The binder lay along an exposed strand edge of its target, a bacterial OmpA family protein. Its first strand paired with that edge as though extending the sheet, while its helices and acidic tail covered the surface on either side. Every structure and outcome here was computed rather than measured, so the predicted effects on binding may be mistaken.

The target's sequence was MNYSDFDQNPDYVVETSNKQNDRPAGLEKKIITQLNINFNVNSVTIKSTQLDQLRQMAELMKTYPDTTVVIEGHTDSRGSATKNLEISRRRAQSIKKYFANTFGIAPERITAEGFGDTRPIASNATSEGRRKNRRVLVILYGNAEKP

The starting minibinder, 88 residues long, was EDEDDEEDEDRIVSTLATAFIDKDELKIELNLTFLRPSGSVKTLKYEVKFKSEKTIEKVAEIVEEQIKDGPLENVEEFLRRIYKEIEE

Co-folded model of the target and the binder:
């Protein structure tokens, strides 16, 4: 499988396969899903495509009941620490409400926290870095063995 | 700063990465969603399937490191690292 077309064909599906091994399938399966959502300054708005992505994650959780999701809200460093904590918490809690109330995921499987500006992943000195820091990270992890 | 909210270029507004990992197979699905300056949305989709007991552990380490440690920011580099390992 060739990956050299990433830049030139934005709507393609890339698939690769090596020689299939005849050994039994692995006994321990894992699923890891990350949804990263970037936000404009002070925004908490979830777009319809992002809601569809959250629904896909919820379907995985229903298929694999041994999974949990962690939702982390983050901001850039501008503004007060108090406001940044509030915004980051609102971002995370809004997504938790979708999982619990709209998609029917048991609340004990959902952790949501806001971290304000305390966990940057890029420089707050640049516009691009601040955009990367304005994010919600939704991480689904667990055992992918069917019940 | 109003420059932070300028929409003069395509920009990523979300990434969704899913990996199914076991000892002898791996499947990765990636969806990158962009907002164009026009206001329209564009999605790039990638799927990687891989079976090899020799290299699956190393590939799984790369996948877990990227997915757990932070948002996926450079899809081309991520996929290139994976393909380099599975070519061995």
């Amino acid at each position: 499988m060739n990956y050299s077309d990433f830049d030139q064909n934005p709507d393609y599906v890339v698939e690769t396969s090596n020689k299939q091994n005849d050994r039994p399938a692995g006994l321990e399966k894992k699923i890891i899903t990350q949804l990263n959502i970037n936000f404009n300054v002070n925004s908490v708005t979830i777009k319809s495509t992002q809601l569809d992505q959250l629904r896909q994650m919820a379907e995985l959780m229903k298929t694999y009941p041994d999974t949990t999701v962690v939702i982390e809200g983050h901001t850039d460093s501008r503004g007060s620490a108090t406001k940044n904590l509030e915004i980051s918490r609102r971002r995370a809690q809004s997504i938790k409400k979708y999982f619990a109330n709209t998609f029917g995921i048991a609340p004990e499987r959902i952790t949501a926290e806001g971290f304000g500006d305390t966990r940057p992943i890029a420089s707050n000195a640049t516009s691009e870095g601040r955009r990367k820091n304005r994010r919600v990270l939704v991480i689904l992890y667990g055992n992918a063995e069917k019940p | 700063e109003d420059e932070d909210d300028e929409e003069d270029e395509d920009r990523i507004v979300s990434t969704l990465a899913t990996a199914f990992i076991d000892k002898d197979e791996l499947k990765i699905e990636l969806n990158l969603t962009f907002l164009r300056p026009s206001g329209s949305v564009k999605t790039l989709k990638y799927e990687v399937k891989f079976k090899s007991e020799k290299t699956i552990e190393k590939v799984a380490e790369i996948v877990e490191e990227q997915i757990k440690d932070g948002p996926l920011e450079n899809v081309e580099e991520f996929l290139r690292r994976i393909y380099k390992e599975i070519e061995e």

A script chose mutations in the binder, and each design was compared with the parent, the best design up to that point. Mutations came in groups, so individual causes could only be inferred.

The first design combined Ala19 to Asp, Ile21 to Tyr and Glu53 to Lys, and the calculation strongly disfavored it. No reliable pose emerged. In the parent, Ala19 and Ile21 had paired through their backbones with target Ile32 and Lys30, and Glu53 had formed a salt bridge with target Arg23. A charge beside the hydrophobic Ile32, a bulkier strand residue or the reversed charge could each have been responsible.

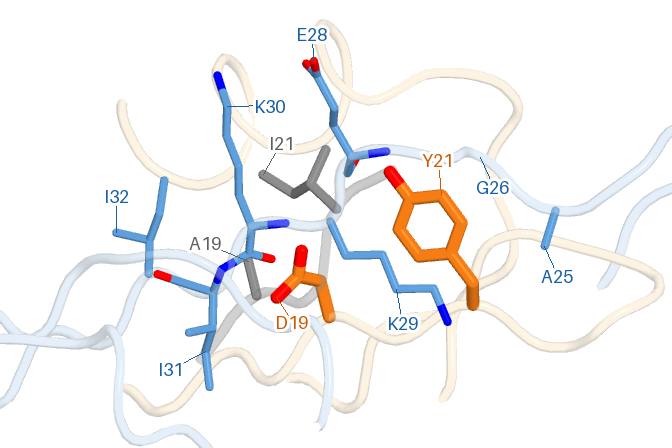
Ala19 to Asp and Ile21 to Tyr, laid onto the parent's pose near target Lys30, Ile31 and Ile32, with old side chains gray, new ones orange and target residues blue. The close-ups each come from a single predicted structure, whose polar contacts are dashed; the discussion ignores those that don't recur across predictions.

Ile21 to Asp, Lys45 to Leu and Leu72 to Trp were also heavily disfavored. Again the binder could not be placed with confidence. Ile21 had helped pair the strands, and Leu72's backbone had hydrogen-bonded to target Gln34, while Lys45 only grazed target Pro10. Aspartate is a poor strand former, which may have undermined the pairing.

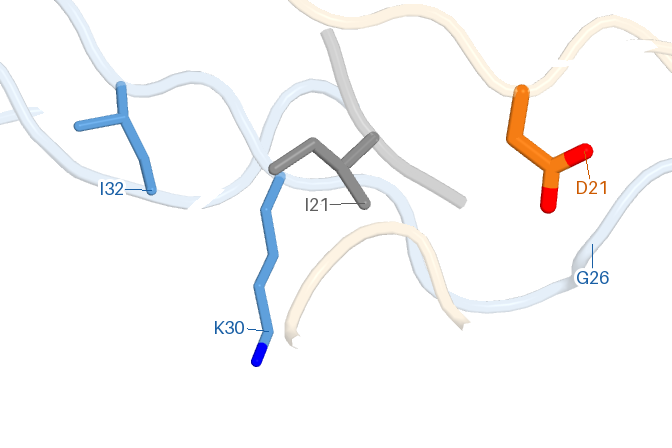
Ile21 to Asp, laid onto the parent's pose beside target Gly26, Lys30 and Ile32.

Glu53 to Asp with Pro71 to Ser left the calculation indifferent. The shorter acid lost the salt bridge to target Arg23, and serine kept proline's contact with target Ile121 but not Asn36. Neither lost contact appeared essential.

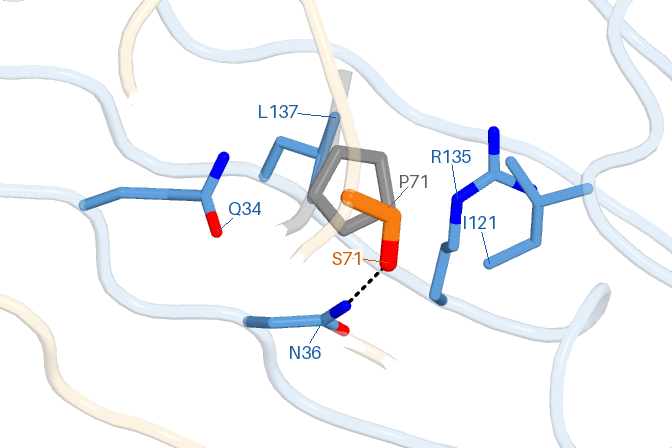
Pro71 to Ser, with target Gln34, Asn36 and Ile121.

The calculation disfavored Ile21 to Leu, Asp24 to Phe and Glu76 to Gln. Leucine still paired with target Lys30, but Phe24 found no lasting partner and Gln76 gave up packing against target Phe6. The pose moved, and binder Ser14 and Ile67 lost their packing on target Ile37 and Ile32, which may have been the cost.

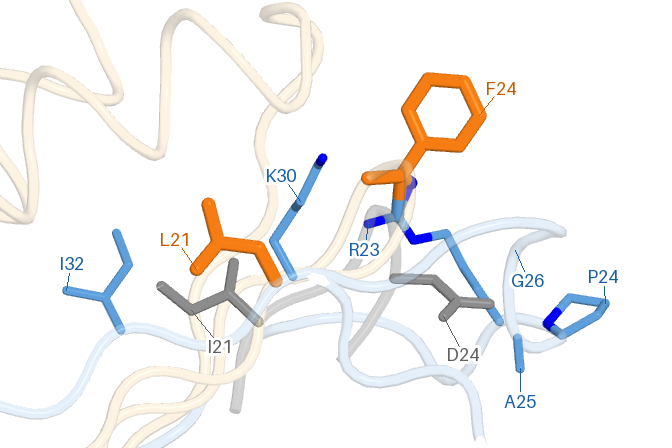
Ile21 to Leu and Asp24 to Phe, near target Arg23, Lys30 and Ile32.

Glu1 to Ser, Asp8 to Asn and Ile67 to Phe were favored, and all three passed into the new parent. The contacts offered little explanation: Ser1 only brushed target Arg78, Asn8 made no lasting contact, and Phe67 lost isoleucine's hold on target Ile32 and Gln34. The benefit may have been indirect, since in the shifted pose Ile21 packed against target Lys30 and Ile32, and Asp4 gained a backbone hydrogen bond to target Arg134.

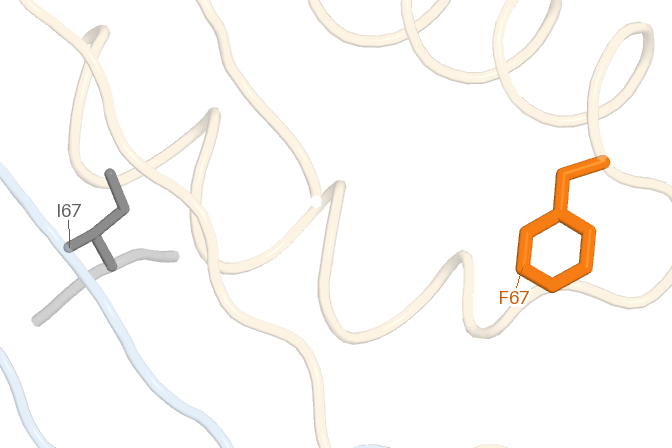
Ile67 to Phe, with the old binder laid onto the new pose and no target residue near enough to draw.

Next came Ile21 to Trp and Glu77 to Trp, which the calculation sharply disfavored. No dependable pose remained. Ile21 had nestled against target Lys30 and Ile32, and Glu77 had formed a salt bridge with target Arg135. Tryptophan could not replace that charge, and may have fitted poorly in the strand.

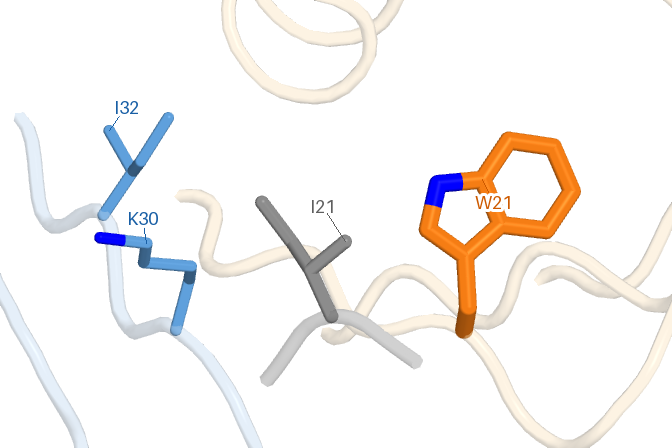
Ile21 to Trp, laid onto the parent's pose beside target Lys30 and Ile32.

Phe20 to Leu, Ile82 to Lys and Glu85 to Pro were neither favored nor disfavored. Leucine kept the ring's packing on target Ile31 but lost Glu28 and Tyr64, and Pro85 abandoned target Ile32 and Tyr141. As the pose shifted, binder Glu64 bonded to target Lys30 and Tyr141, perhaps compensating.

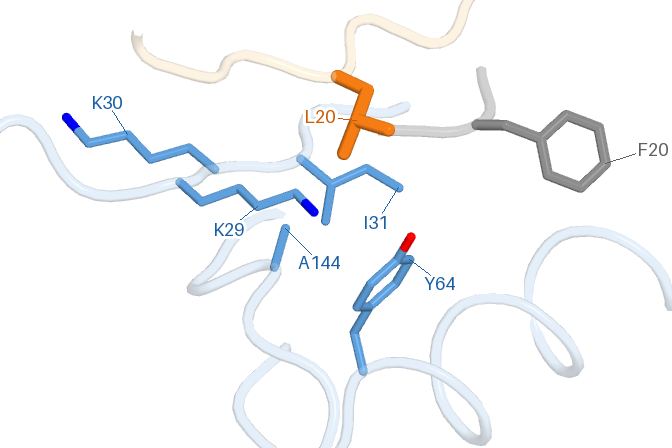
Phe20 to Leu near target Ile31 and Tyr64, with the old binder laid onto the new pose.

A design with Phe20 to Met, Glu47 to Ile and Glu73 to Leu was disfavored. Methionine held target Ile31, much as leucine had, so suspicion fell more on the other mutations. Ile47 lost backbone pairing with target Glu15, and Leu73 could not keep the salt bridge to target Lys132.

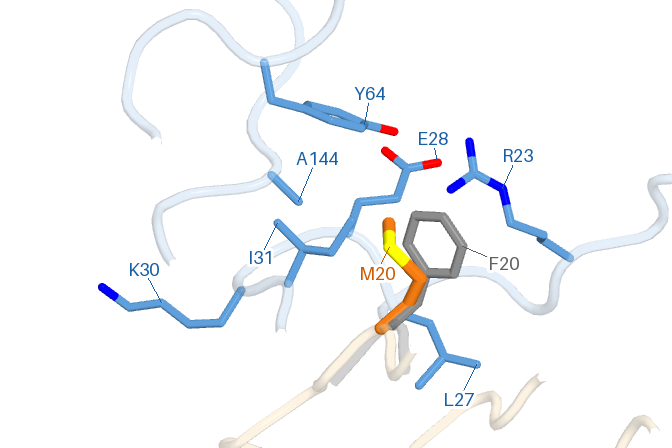
Phe20 to Met, with target Glu28, Ile31, Tyr64 and Ala144.

The calculation favored Val13 to Ile, Asp24 to Glu and Val48 to Ile, so this design became the parent. Ile13 preserved the backbone bonds to target Asn38 and Gln50 and added packing against Lys47 and Gln50. Isoleucine suits a strand as valine does but reaches farther, making it the likeliest contributor, since Glu24 and Ile48 only skimmed the target.

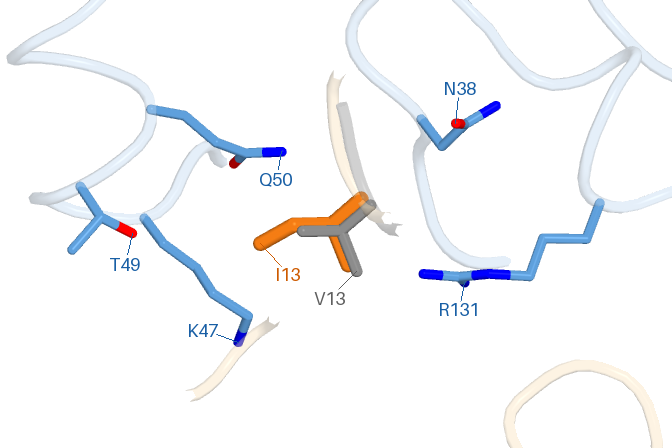
Val13 to Ile, with target Asn38, Lys47 and Gln50.

Leu16 to Met, Leu35 to Glu and Glu73 to Asp were strongly disfavored. Met16 stayed on target Leu35 but exchanged Met57 for Thr33 and Gln53. Binder Glu35 traded packing on target Thr49, Gln50 and Gln53 for a salt bridge with Lys47. Asp73 lost the bridge to target Lys132, presumably because it was too short.

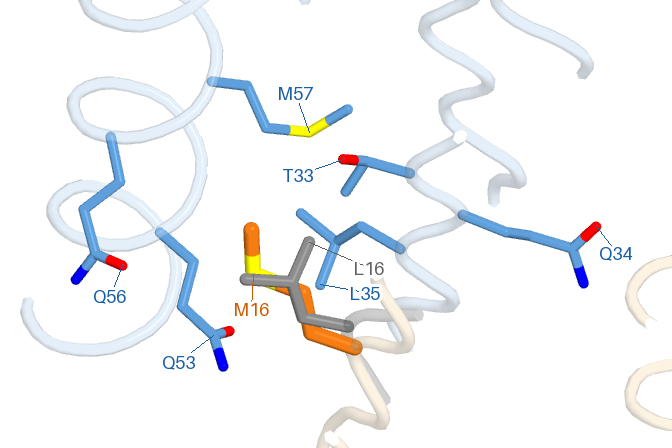
Leu16 to Met, with target Thr33, Leu35, Gln53 and Met57.

Thr55 to Trp with Phe78 to Val was disfavored by the calculation. Thr55 had rested on target Tyr12, and Phe78 had spanned target Ile32, Thr33 and Gln34. Neither replacement kept a steady contact as the pose moved, and valine was probably too small to cover that stretch.

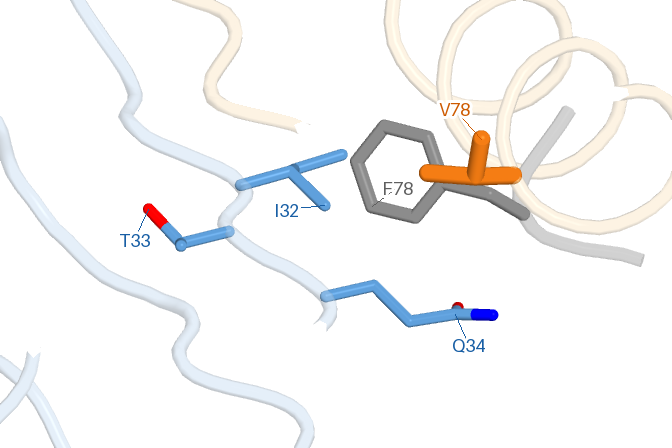
Phe78 to Val, with target Ile32, Thr33 and Gln34.

Leu16 to Phe, Lys23 to Ile and Leu35 to Glu came out level with the parent. Phe16 spread across target Thr33, Leu35, Gln53, Gln56 and Met57, Ile23 paired with target Glu28, and Glu35 hydrogen-bonded to target Thr49. Glu35 was therefore tolerable in this company, hinting that the earlier large loss involved Met16 or Asp73.

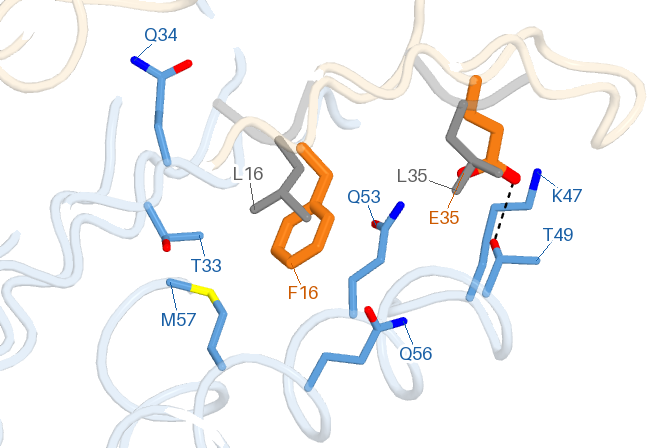
Leu16 to Phe and Leu35 to Glu, with target Thr33, Thr49, Gln53, Gln56 and Met57.

The calculation disfavored the pairing of Glu77 to Asp and Phe78 to Tyr. Tyrosine retained the ring's packing and added a hydrogen bond to target Ile32's backbone. Asp77, however, lost target Ile121, Leu137 and the salt bridge to Arg135, so the shortened acid seemed the likelier cause, though the pose also changed.

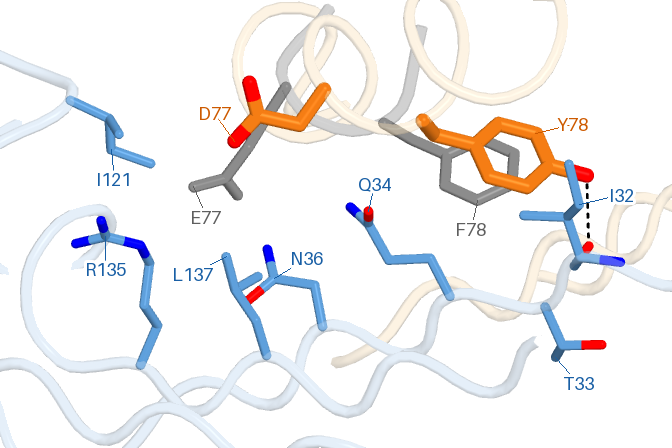
Phe78 to Tyr and Glu77 to Asp, with target Ile32, Gln34, Ile121, Arg135 and Leu137.

Glu3 to Asn, Thr15 to Gln and Gln66 to Thr were disfavored by a wide margin. Gln15 still paired with target Asn36, and the other positions had made only glancing contact. The binder shifted and its Glu47 lost pairing with target Glu15. Threonine's preference for strands may have mattered, but the contacts did not account for so large a drop.

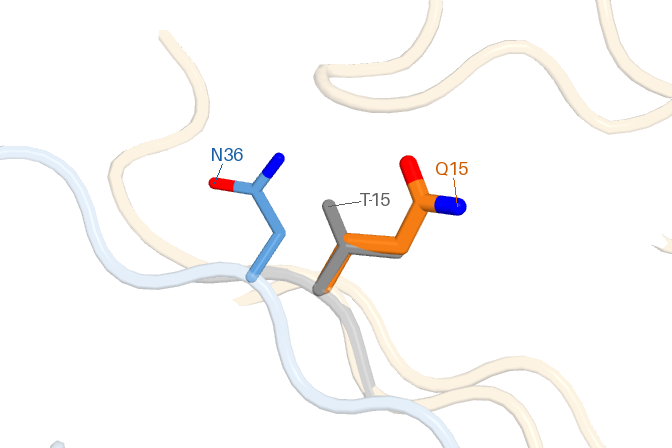
Thr15 to Gln, beside target Asn36.

Ala17 to Ser and Ser52 to Asp were favored by the calculation, and both were carried forward. Ser17 kept the same backbone pairing with target Gln34, and Asp52 had no steady partner. Any gain probably came through the altered pose, in which Leu16 reached target Gln56, Lys23 paired with target Glu28, and Glu64 formed a salt bridge with target Lys30.

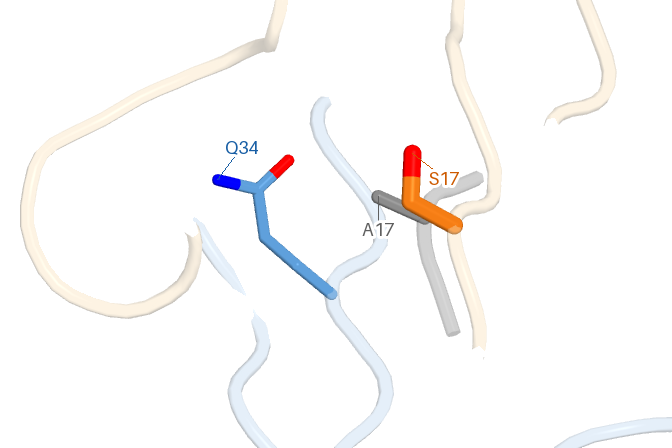
Ala17 to Ser, beside target Gln34.

Lys23 to Ile with Gln66 to Arg made no real difference to the calculation. Isoleucine paired with and packed against target Glu28 just as lysine had, suggesting that the charge was dispensable. Arg66, like glutamine, only brushed target Gln34.

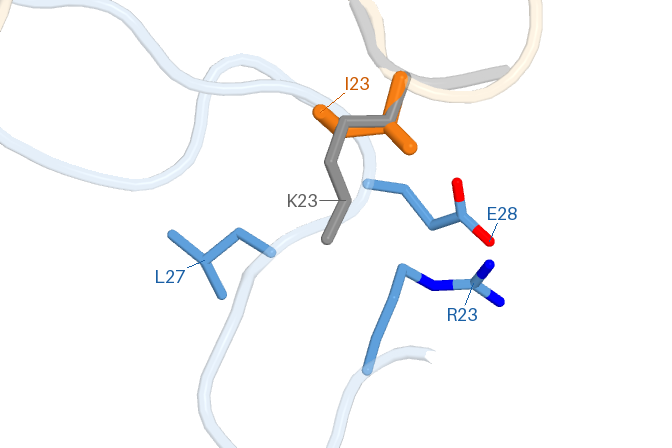
Lys23 to Ile near target Arg23, Leu27 and Glu28, with the old binder laid onto the new pose.

The calculation was likewise unmoved by Pro37 to Leu, Ala60 to Ser and Ile62 to Met. Leu37 replaced a backbone hydrogen bond to target Lys47 with packing on the same residue, an apparently even trade. Ser60 and Met62 had little or no contact with the target.

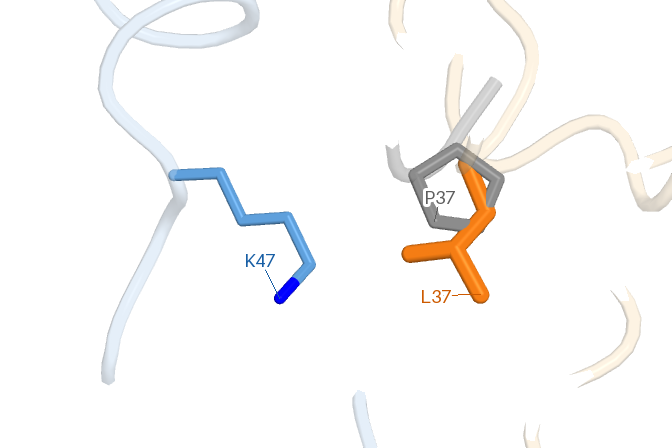
Pro37 to Leu, beside target Lys47.

Asp2 to Ser, Thr18 to Glu and Ile21 to Phe were disfavored. Ser2 stayed clear of the target, and Phe21 kept its pairing while packing on target Lys30 and Ile32. Glu18, though, lost threonine's packing on target Ile31 and Thr33 and its hydrogen bond to Thr33, plausibly because a long acid suited that partly hydrophobic spot poorly. The shifted pose also undid the links from binder Lys23 and Glu64 to target Glu28 and Lys30.

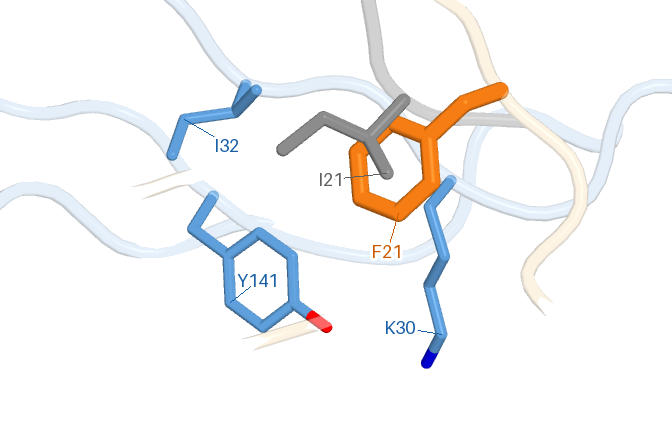
Ile21 to Phe near target Lys30, Ile32 and Tyr141, with the old binder laid onto the new pose.

The best design overall was the one that introduced Ser17 and Asp52, on top of Ser1, Asn8, Ile13, Glu24, Ile48 and Phe67. The calculation favored it greatly over the start and modelled its interface confidently, with Phe67 now resting on target Ile32 and Gln34.

Its sequence was SDEDDEENEDRIISTLSTAFIDKEELKIELNLTFLRPSGSVKTLKYEIKFKDEKTIEKVAEIVEEQFKDGPLENVEEFLRRIYKEIEE

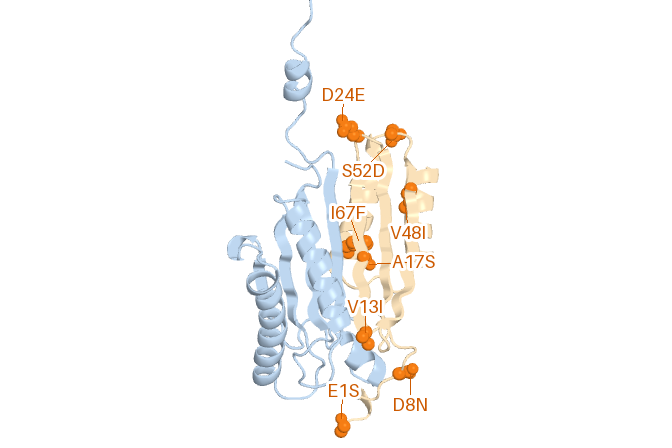
The whole final complex, with the target pale blue, the binder pale orange and side chains that differ from the start as orange spheres.

What the predictions favored, above all, was an unbroken strand: binder positions 13, 15, 17, 19, 21 and 23 paired with target Asn38, Asn36, Gln34, Ile32, Lys30 and Glu28. The preferred designs had isoleucine at 13 and 21, threonine at 15 and 18, and small residues at 17 and 19. Leucine or phenylalanine at 16 covered the patch around target Leu35 and Met57, and a hydrophobic residue at 20 covered target Ile31.

Around that strand, the predictions favored keeping Asp4 among target Arg78, Arg130 and Arg134, and full-length glutamates at binder 73 and 77, with Glu73 reaching target Lys132. Phenylalanine also stayed at 78, although neither it nor Glu77 held a steady contact in the final model. The changes to avoid were acids at 18, 19 or 21, any replacement of Ile21, and shortening or neutralizing those two glutamates. Each appeared only in disfavored designs, though always alongside other mutations.